User: I want to learn what makes a nanobody better against one target, taking substitutions one mutant at a time. The target is the phosphocarrier protein NPr from Enterobacterales, with this sequence: MKTHEVIIRSEEGLHARPAADFVDKSISFTSKITLEKDGEIFNAKSITSVLSMGACKNDKIIIMADGADEAFAIADLTSLLNAVE
The binder is a 117-residue nanobody, and this is its starting sequence: QVQLQESGGGLVQAGGSLRLSCAASGSTIIIAIRGWYRQAPGKQRELVAVIEDDSIQYADSVKGRFTISRDNAKNTVYLQMDSLRPEDTAVYYCNAIASEGGGPTYWGQGTQVTVSS

Computed backbone of the complex, before any changes:
Amino acid sequence: MKTHEVIIRSEEGLHARPAADFVDKSISFTSKITLEKDGEIFNAKSITSVLSMGACKNDKIIIMADGADEAFAIADLTSLLNAVE
Amino acid sequence: QVQLQESGGGLVQAGGSLRLSCAASGSTIIIAIRGWYRQAPGKQRELVAVIEDDSIQYADSVKGRFTISRDNAKNTVYLQMDSLRPEDTAVYYCNAIASEGGGPTYWGQGTQVTVSS
């Protein structure tokens, strides 16, 4: 299992299109991928779960990946969330 | 300013080998170089190899041919590419992340690898 703390840098936060892109990327991995925000756990492969998390710019979340491709998942997902303007 | 410098790219015949290097410079923060991506013309950028702490993973397309390694004393990450094929032709980018506080990710300028048949 690999975990990584991320600060949301997107002006839109993790909503609408950024959330959809994040979920699509998460689904591409075989690992179990979950998000934690303020002690609550969310399914990174579920658009409704990710939207319910309500992550905004400057919010701190933890990405957790557990599986054969967990290192790839952490690398791609952290890079996606730090994508610039 | 963090700068990642890739080197070692070039033109090589199929079946040949190249070794890429990525080194970080110009930073007052601790960063971790964690892997390599590549982007072929007209294709999406893809993850090639990751090295993080005590784990290493490879894309299926390069497994058994490419080897990623780290020299901690030099803060340098290498990609040894053996048995190269024309489909390995791409610009190779190294990727790094700040070690603390959910910091940003960093990309190199890229180094061209061209494999001729």
Which part of NPr is the site?

Reply: It is a face built from a helical stretch, E70 to N82, beside a strand running from K2 to I7, with loop residues A68, D69 and R9 at the edges. It mixes small and greasy side chains (A71, F72, I74, A75) with polar and charged ones (K2, H4, E5, R9, D76, S79, N82). Binder numbers simply count along the chain. Structures and binding changes alike are computed by a prediction model, not measured. The starting design has no pose the model trusts, so its contacts can't be described yet.

User: Start with T105, near the end of the binder's CDR3. With no trusted pose, its contacts are unknown. Quick sanity check on T105S: gain, loss, or wash?

Reply: Loss, by prediction. The mutant has no reliable pose either, so contacts can't explain it. Serine keeps the hydroxyl but drops a methyl group, so the missing bulk may matter. The starting design stays the working design.

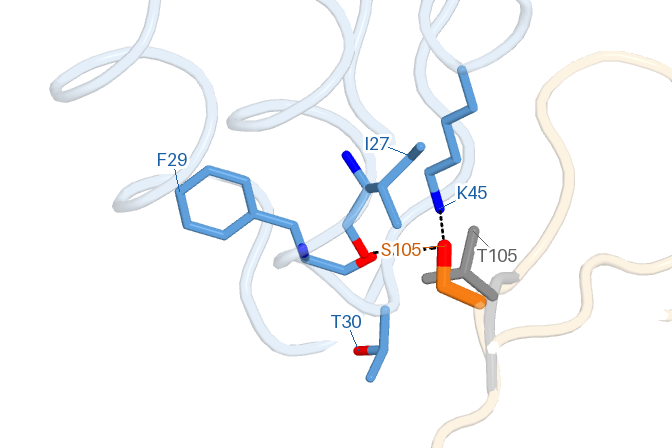
T105S in close-up, old side chain gray, new one orange and target residues I27, F29, T30 and K45 blue, with the old binder laid onto the new pose. These views use one predicted model apiece and draw its polar contacts as dashes; the text follows the consensus of the predictions, so the two can differ.

User: Next, a double mutant: T28D in CDR1 together with T105S. Neither threonine has a contact we can trust. Does the pair leave binding intact?

Reply: No, it is predicted to impair binding. Again there is no dependable pose, so the contacts are silent on why. T105S also lost on its own, so this mutant says little about T28D. Nothing is carried forward.

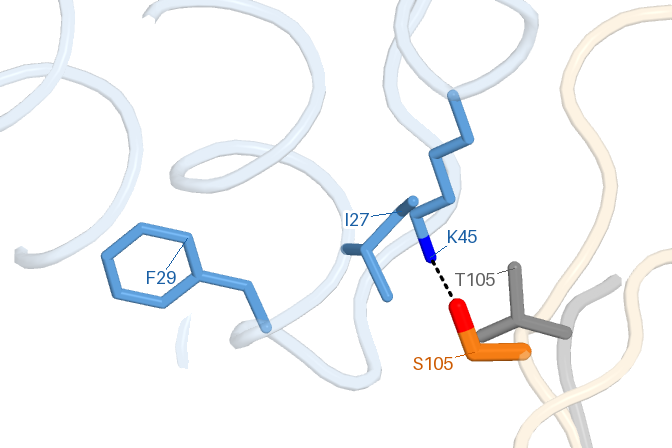
T105S from the double mutant, near target residues I27, F29 and K45, with the old binder laid onto the new pose.

User: Now D53 in CDR2, also without a known contact. Assess whether the D53Y variant is likely to gain or lose affinity for the target.

Reply: Likely to lose affinity, according to the model. The substitution trades a small negative side chain for a large aromatic one. No trusted contacts show which part of that change hurts. The working design is still the starting one.

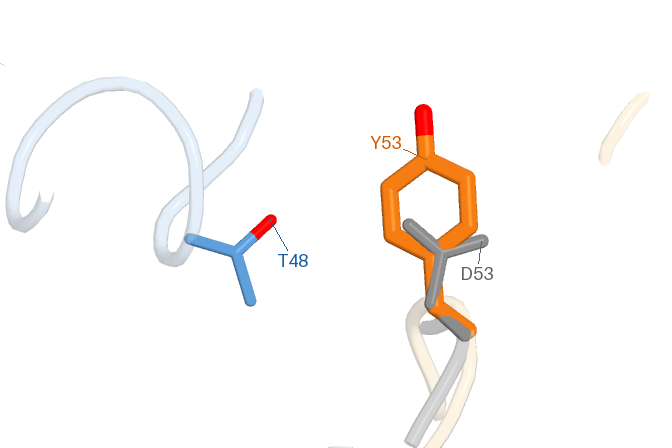
D53Y near target residue T48, with the old binder laid onto the new pose.

User: Try Q57F in CDR2 with G101A in CDR3, again with no old contacts to go on. Gain, loss, or wash?

Reply: A predicted loss. The model offers no confident placement for F57 or A101, and the two substitutions came together, so neither can be blamed. Both are dropped.

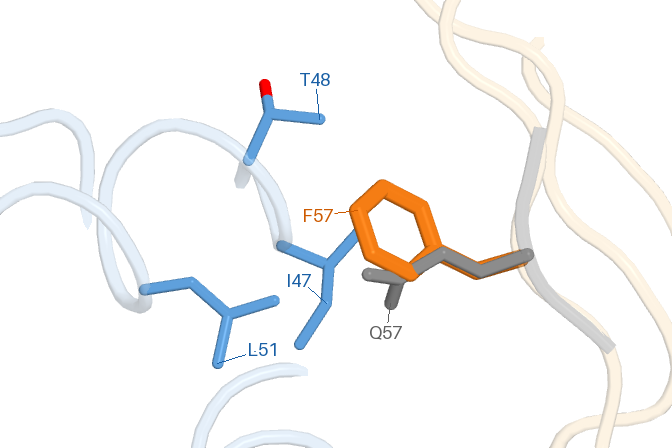
Q57F near target residues I47, T48 and L51, with the old binder laid onto the new pose.

User: Same position, different chemistry: Q57R alone. Does it leave binding intact?

Reply: No, the prediction is that it impairs binding. Arginine is longer and positively charged where glutamine is neutral, but without a reliable pose the cause stays open. The working design keeps Q57.

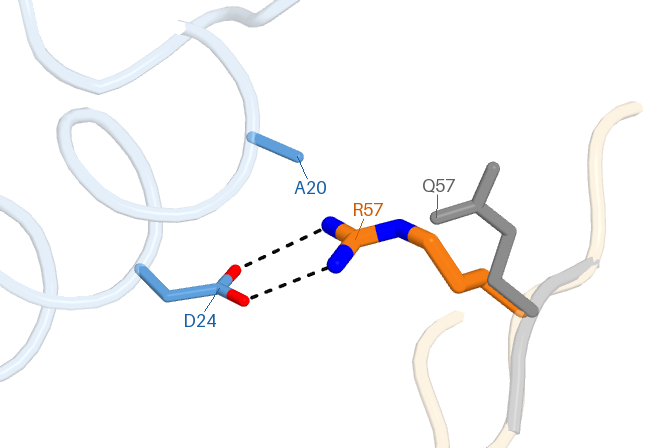
Q57R near target residues A20 and D24, with the old binder laid onto the new pose.

User: Then a mutant with E52M in CDR2 and S99A in CDR3. The old residues still have no trusted contacts. Is it likely to gain or lose affinity?

Reply: Likely to gain affinity, the model says. There is now a pose to read: M52 packs against the target's A71, I74 and A75, while A99 makes no steady contact. A flexible, greasy methionine plausibly suits that nonpolar patch better than a charged glutamate. The pair wasn't separated, so S99A may contribute too. Both substitutions are carried forward.

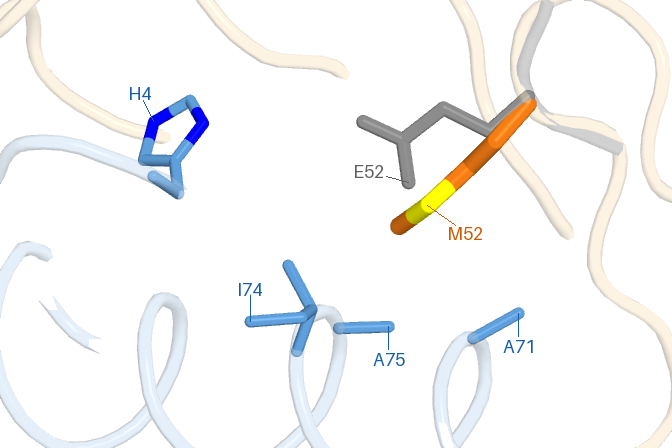
E52M near target residues H4, A71, I74 and A75.

User: So the working design has M52 and A99. In it, Q57 packs against the target's D69 and F72, and its side chain hydrogen-bonds to the backbone of F72. Neighbouring Y58 only grazes F72. Quick sanity check on Q57S plus Y58E: gain, loss, or wash?

Reply: Gain, by prediction. Yet the local contacts shrink: S57 still packs on F72 but loses D69 and the hydrogen bond, and E58 only brushes F72. The rest of the interface shifts. I33 now packs on A75, V50 packs on A71, and D53 forms a salt bridge with K2, while R34 gives up its contacts with A75 and T78. That rearrangement may be what pays, though the contacts don't say which substitution drives it. Both are kept.

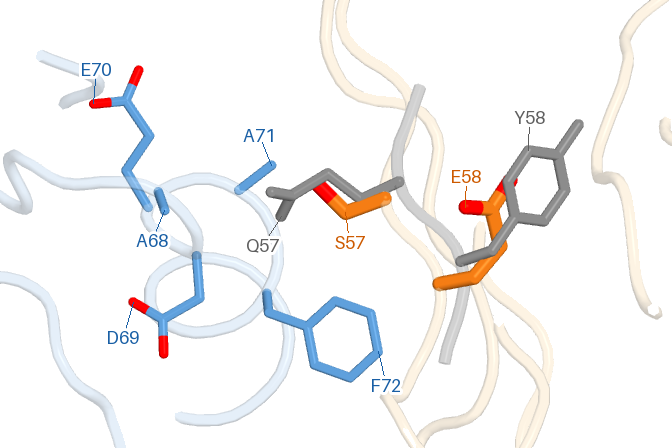
Q57S and Y58E near target residues A68, D69, E70, A71 and F72.

User: Now I97 in CDR3, which packs against the target's H4, A75 and T78. Does I97M leave binding intact?

Reply: No, it is predicted to impair binding, and by a lot. The confident pose disappears, so there are no new contacts to compare. Methionine is as greasy as isoleucine but longer and more flexible, which suggests that shape matters here as well as greasiness. I97 stays.

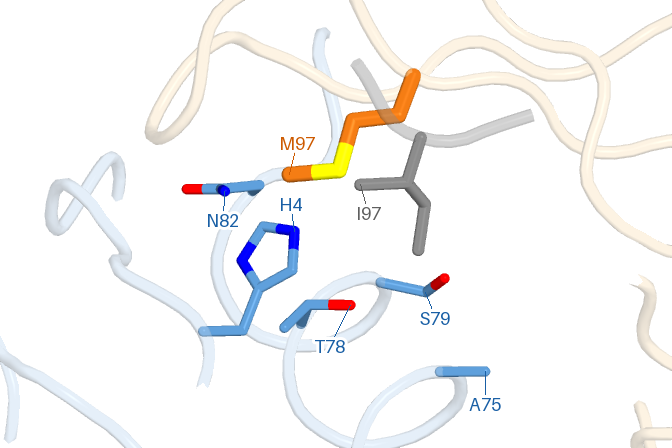
I97M near target residues H4, A75, T78, S79 and N82.

User: Back to CDR2, with V50Y and D53Y together. V50 packs against A71, F72 and A75, and D53 has its salt bridge with K2. Assess whether this double mutant is likely to gain or lose affinity.

Reply: Likely to lose affinity, with a large predicted drop and no trusted pose. Tyrosine is much bulkier than valine, and at 53 it can't replace the negative charge facing K2. Either could be the trouble, and this mutant can't tell them apart. The working design is unchanged.

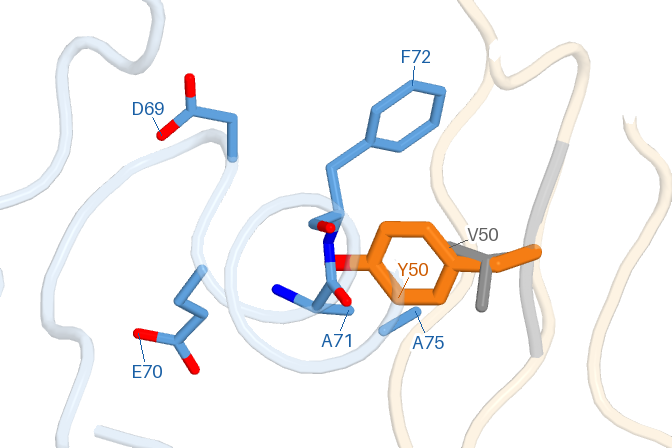
V50Y near target residues D69, E70, A71, F72 and A75, with the variant laid onto the earlier design's pose.

User: What about S57P with I97V? S57 packs on the target's F72, and I97 on H4, A75 and T78. Gain, loss, or wash?

Reply: Loss, and a large one in the model's estimate. The pose is no longer trusted. Valine is a shorter version of isoleucine and may fill less of the space, but proline arrived at the same time, so the blame is shared. Neither goes forward.

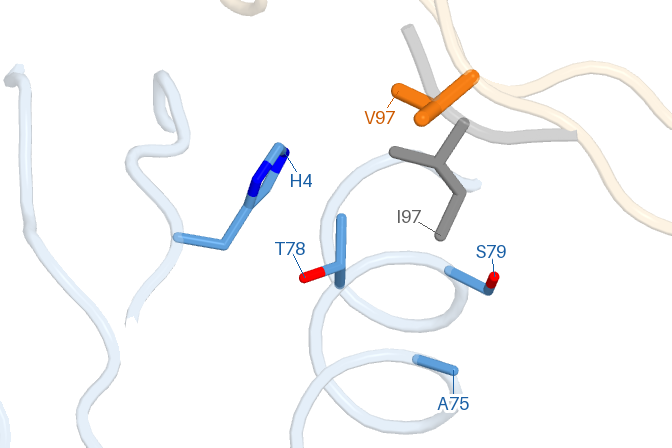
I97V near target residues H4, A75, T78 and S79, with the variant laid onto the earlier design's pose.

User: Now two CDR3 glycines, G101D and G103D. G101 comes close to the target's E5 without much contact, while the backbone of G103 hydrogen-bonds to R9 and N82. Does the pair leave binding intact?

Reply: No, it is predicted to impair binding severely, and the confident pose is lost. An aspartate at 101 would put negative charge near E5, which is a plausible problem. Still, the mutant doesn't show which glycine matters more. Both glycines stay.

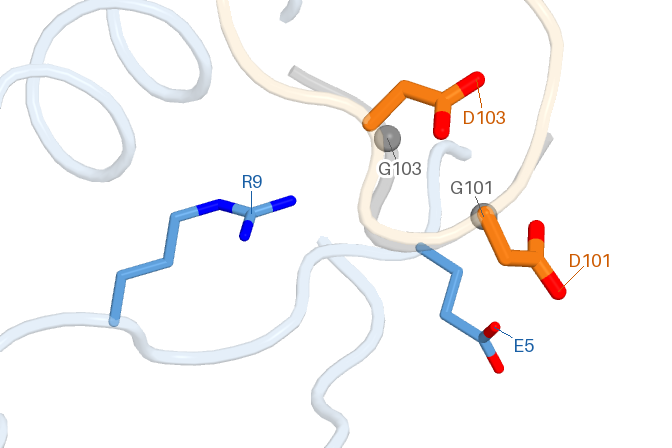
G101D and G103D near target residues E5 and R9.

User: Next door, P104 makes only slight contact with R9 and N82. Is P104A likely to gain or lose affinity?

Reply: Likely to lose affinity, and the predicted loss is large. So slight a contact doesn't account for it, and the mutant has no reliable pose. Proline is the more rigid residue, so it may help hold the loop in shape. P104 remains.

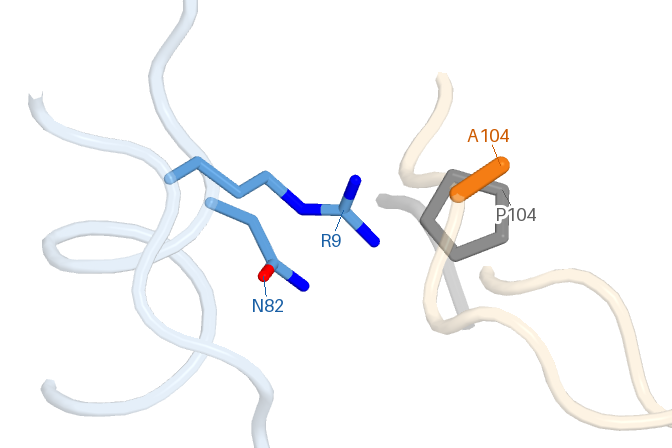
P104A near target residues R9 and N82, with the variant laid onto the earlier design's pose.

User: Return to T105, which now has a visible job: a hydrogen bond to the target's N82. Quick sanity check on T105L: gain, loss, or wash?

Reply: Loss, predicted to be large, with no dependable pose left. Leucine can't make that hydrogen bond and is also bulkier than threonine. The extra size is one likely reason. T105 is retained for now.

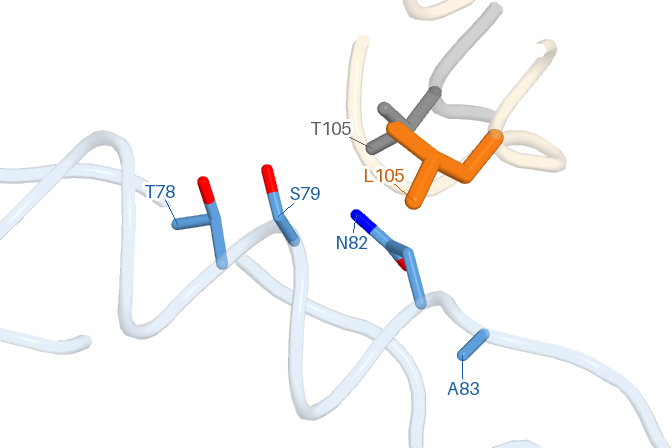
T105L near target residues T78, S79, N82 and A83.

User: Would T105L fare differently beside G103S? In the working design G103's backbone hydrogen-bonds to R9 and N82, and T105 bonds to N82. Does this pair leave binding intact?

Reply: No, binding is predicted to suffer, though this time a pose survives. L105 packs against S79 and N82, and Y37 gains a hydrogen bond to S79. I33 also packs on H4. Against that, S103 scarcely meets R9, G102 loses its backbone pairing with E5, and I97 no longer packs on A75. The lost backbone bonds may outweigh the new packing. The working design stands.

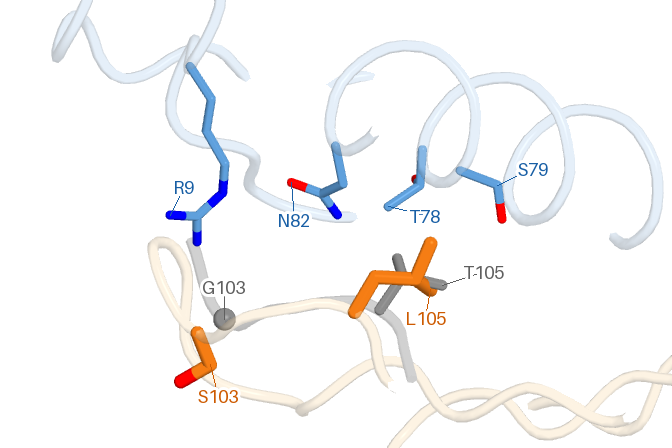
G103S and T105L near target residues R9, T78, S79 and N82.

User: Then T105V, paired with T28S. T105 still holds its hydrogen bond to N82, and T28 has no steady contact with the target. Is this mutant likely to gain or lose affinity?

Reply: Likely to gain affinity, by prediction. V105 gives up the hydrogen bond and packs against N82 instead. Y37 picks up a hydrogen bond to S79 and M52 packs on A71, while S55 loses its bond to K2 and G103's backbone loses N82. Valine is close to threonine in size and shape, so it may fit the same space. S28 still touches nothing steadily, but its share wasn't tested separately. Both substitutions join the working design.

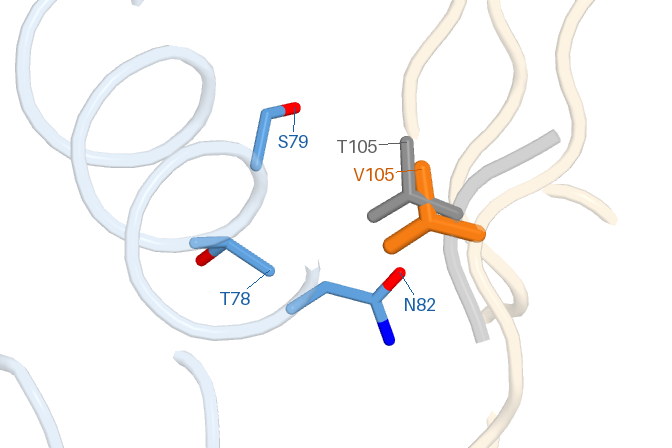
T105V near target residues T78, S79 and N82.

User: With V105 and S28 in place, consider E58M and G103Y. E58 just reaches the target's F72, and G103 just reaches R9. Gain, loss, or wash?

Reply: Loss, and the model makes it a large one, with no pose it trusts. Replacing glycine with tyrosine puts a big ring where there was no side chain, so crowding is a fair guess. E58M came along with it, so its own effect is unknown. Both are dropped.

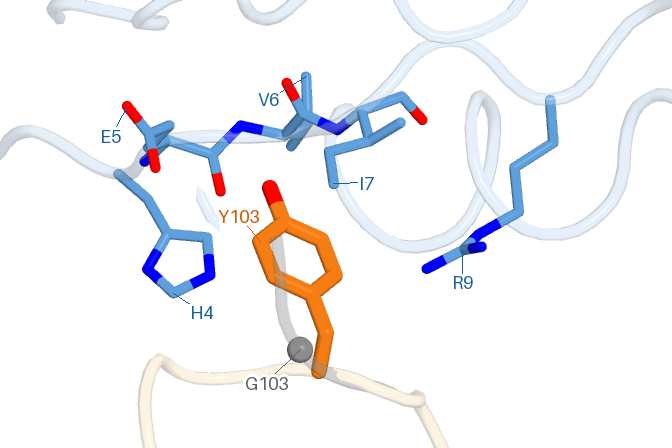
G103Y near target residues H4, E5, V6, I7 and R9, with the variant laid onto the earlier design's pose.

User: Position 57 again: S57 packs on the target's F72. Does S57Q, which restores the starting residue, leave binding intact?

Reply: Yes, and it is predicted to improve it. Q57 packs on both D69 and F72, and its side chain hydrogen-bonds to F72's backbone. Nearby, D54 takes over the salt bridge with K2 from D53, and S55 bonds to K2 again, though Y37 loses its bond to S79. Glutamine is longer than serine and still polar, which probably explains the added reach. This is a single substitution, so the gain belongs to it. Q57 is carried forward.

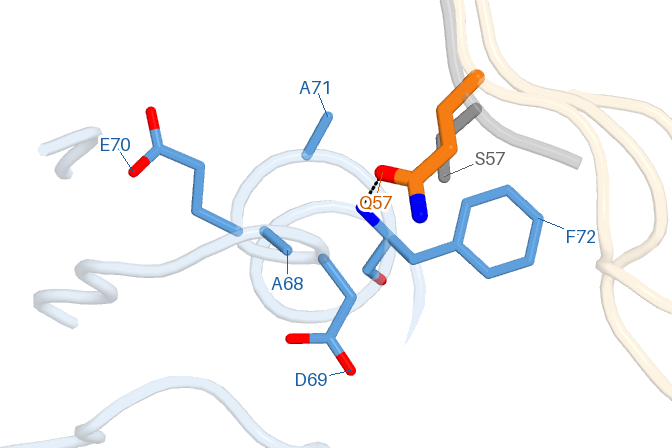
S57Q near target residues A68, D69, E70, A71 and F72.

User: Now A99S with V105E. A99 lightly touches the target's H4, and V105 packs on N82. Is this mutant likely to gain or lose affinity?

Reply: Likely to lose affinity, by a large predicted margin. Locally E105 looks busy, packing on and hydrogen-bonding to S79 and N82, and S99 touches H4 much as alanine did. I33 and Q57 gain contacts with A75 and A71. Elsewhere, though, Y37 no longer packs on D76, M52 leaves A71, and D54 loses its salt bridge with K2. Burying a charge at 105 may be costly, but the contacts don't settle it. Neither substitution is kept.

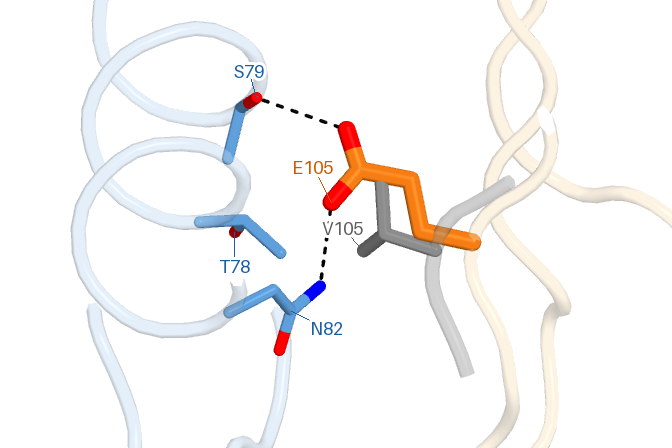
V105E near target residues T78, S79 and N82.

User: Which design ends up best overall?

Reply: The one completed by S57Q. Against the start it carries T28S, E52M, Y58E, S99A and T105V, with Q57 back as it began. It is predicted to bind far better than the starting design, through an interface the model is confident in. Whether it binds in reality is unknown. Its sequence is: QVQLQESGGGLVQAGGSLRLSCAASGSSIIIAIRGWYRQAPGKQRELVAVIMDDSIQEADSVKGRFTISRDNAKNTVYLQMDSLRPEDTAVYYCNAIAAEGGGPVYWGQGTQVTVSS

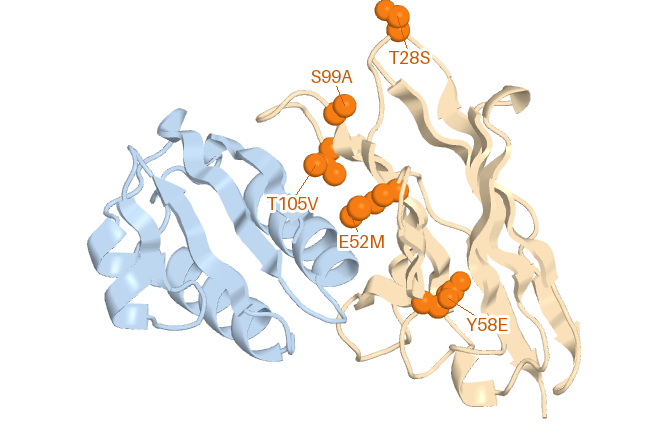
The whole final complex, with the target pale blue, the binder pale orange and the side chains that differ from the start shown as orange spheres.

User: So what does this target want from a binder?

Reply: The predictions favor greasy side chains of the right size over the helix. V50 packs on A71, F72 and A75, M52 on K2, A71 and I74, and I97 on A75 and T78, with L47 and A59 helping to cover F72. I97 looks demanding: methionine failed alone, and valine failed alongside S57P. Tyrosine at 50 was only tried with D53Y, so that warning is softer.

At 57, favor a neutral, polar side chain with some length. Glutamine beat serine in a direct swap, and arginine lost before there was a pose to read. Phenylalanine and proline also lost, each in company.

Near K2, favor negative charge and polarity. D54 and S55 hold it in the final design, and D53 did so earlier. D53Y lost both alone and with V50Y.

At the S79 and N82 end, N95 hydrogen-bonds to S79 and V105 packs on N82, while Y37 bonds to D76 nearby. Position 105 favors a compact side chain shaped like valine or threonine. Serine and leucine each lost alone, and glutamate lost alongside A99S.

Finally, leave the glycine-rich turn of CDR3 alone. G102's backbone bonds to E5 and R9, and every mutant that changed G101 or G103 lost, though always with a second substitution. P104A lost heavily by itself despite its slight contact, so a residue can matter without touching much of the target.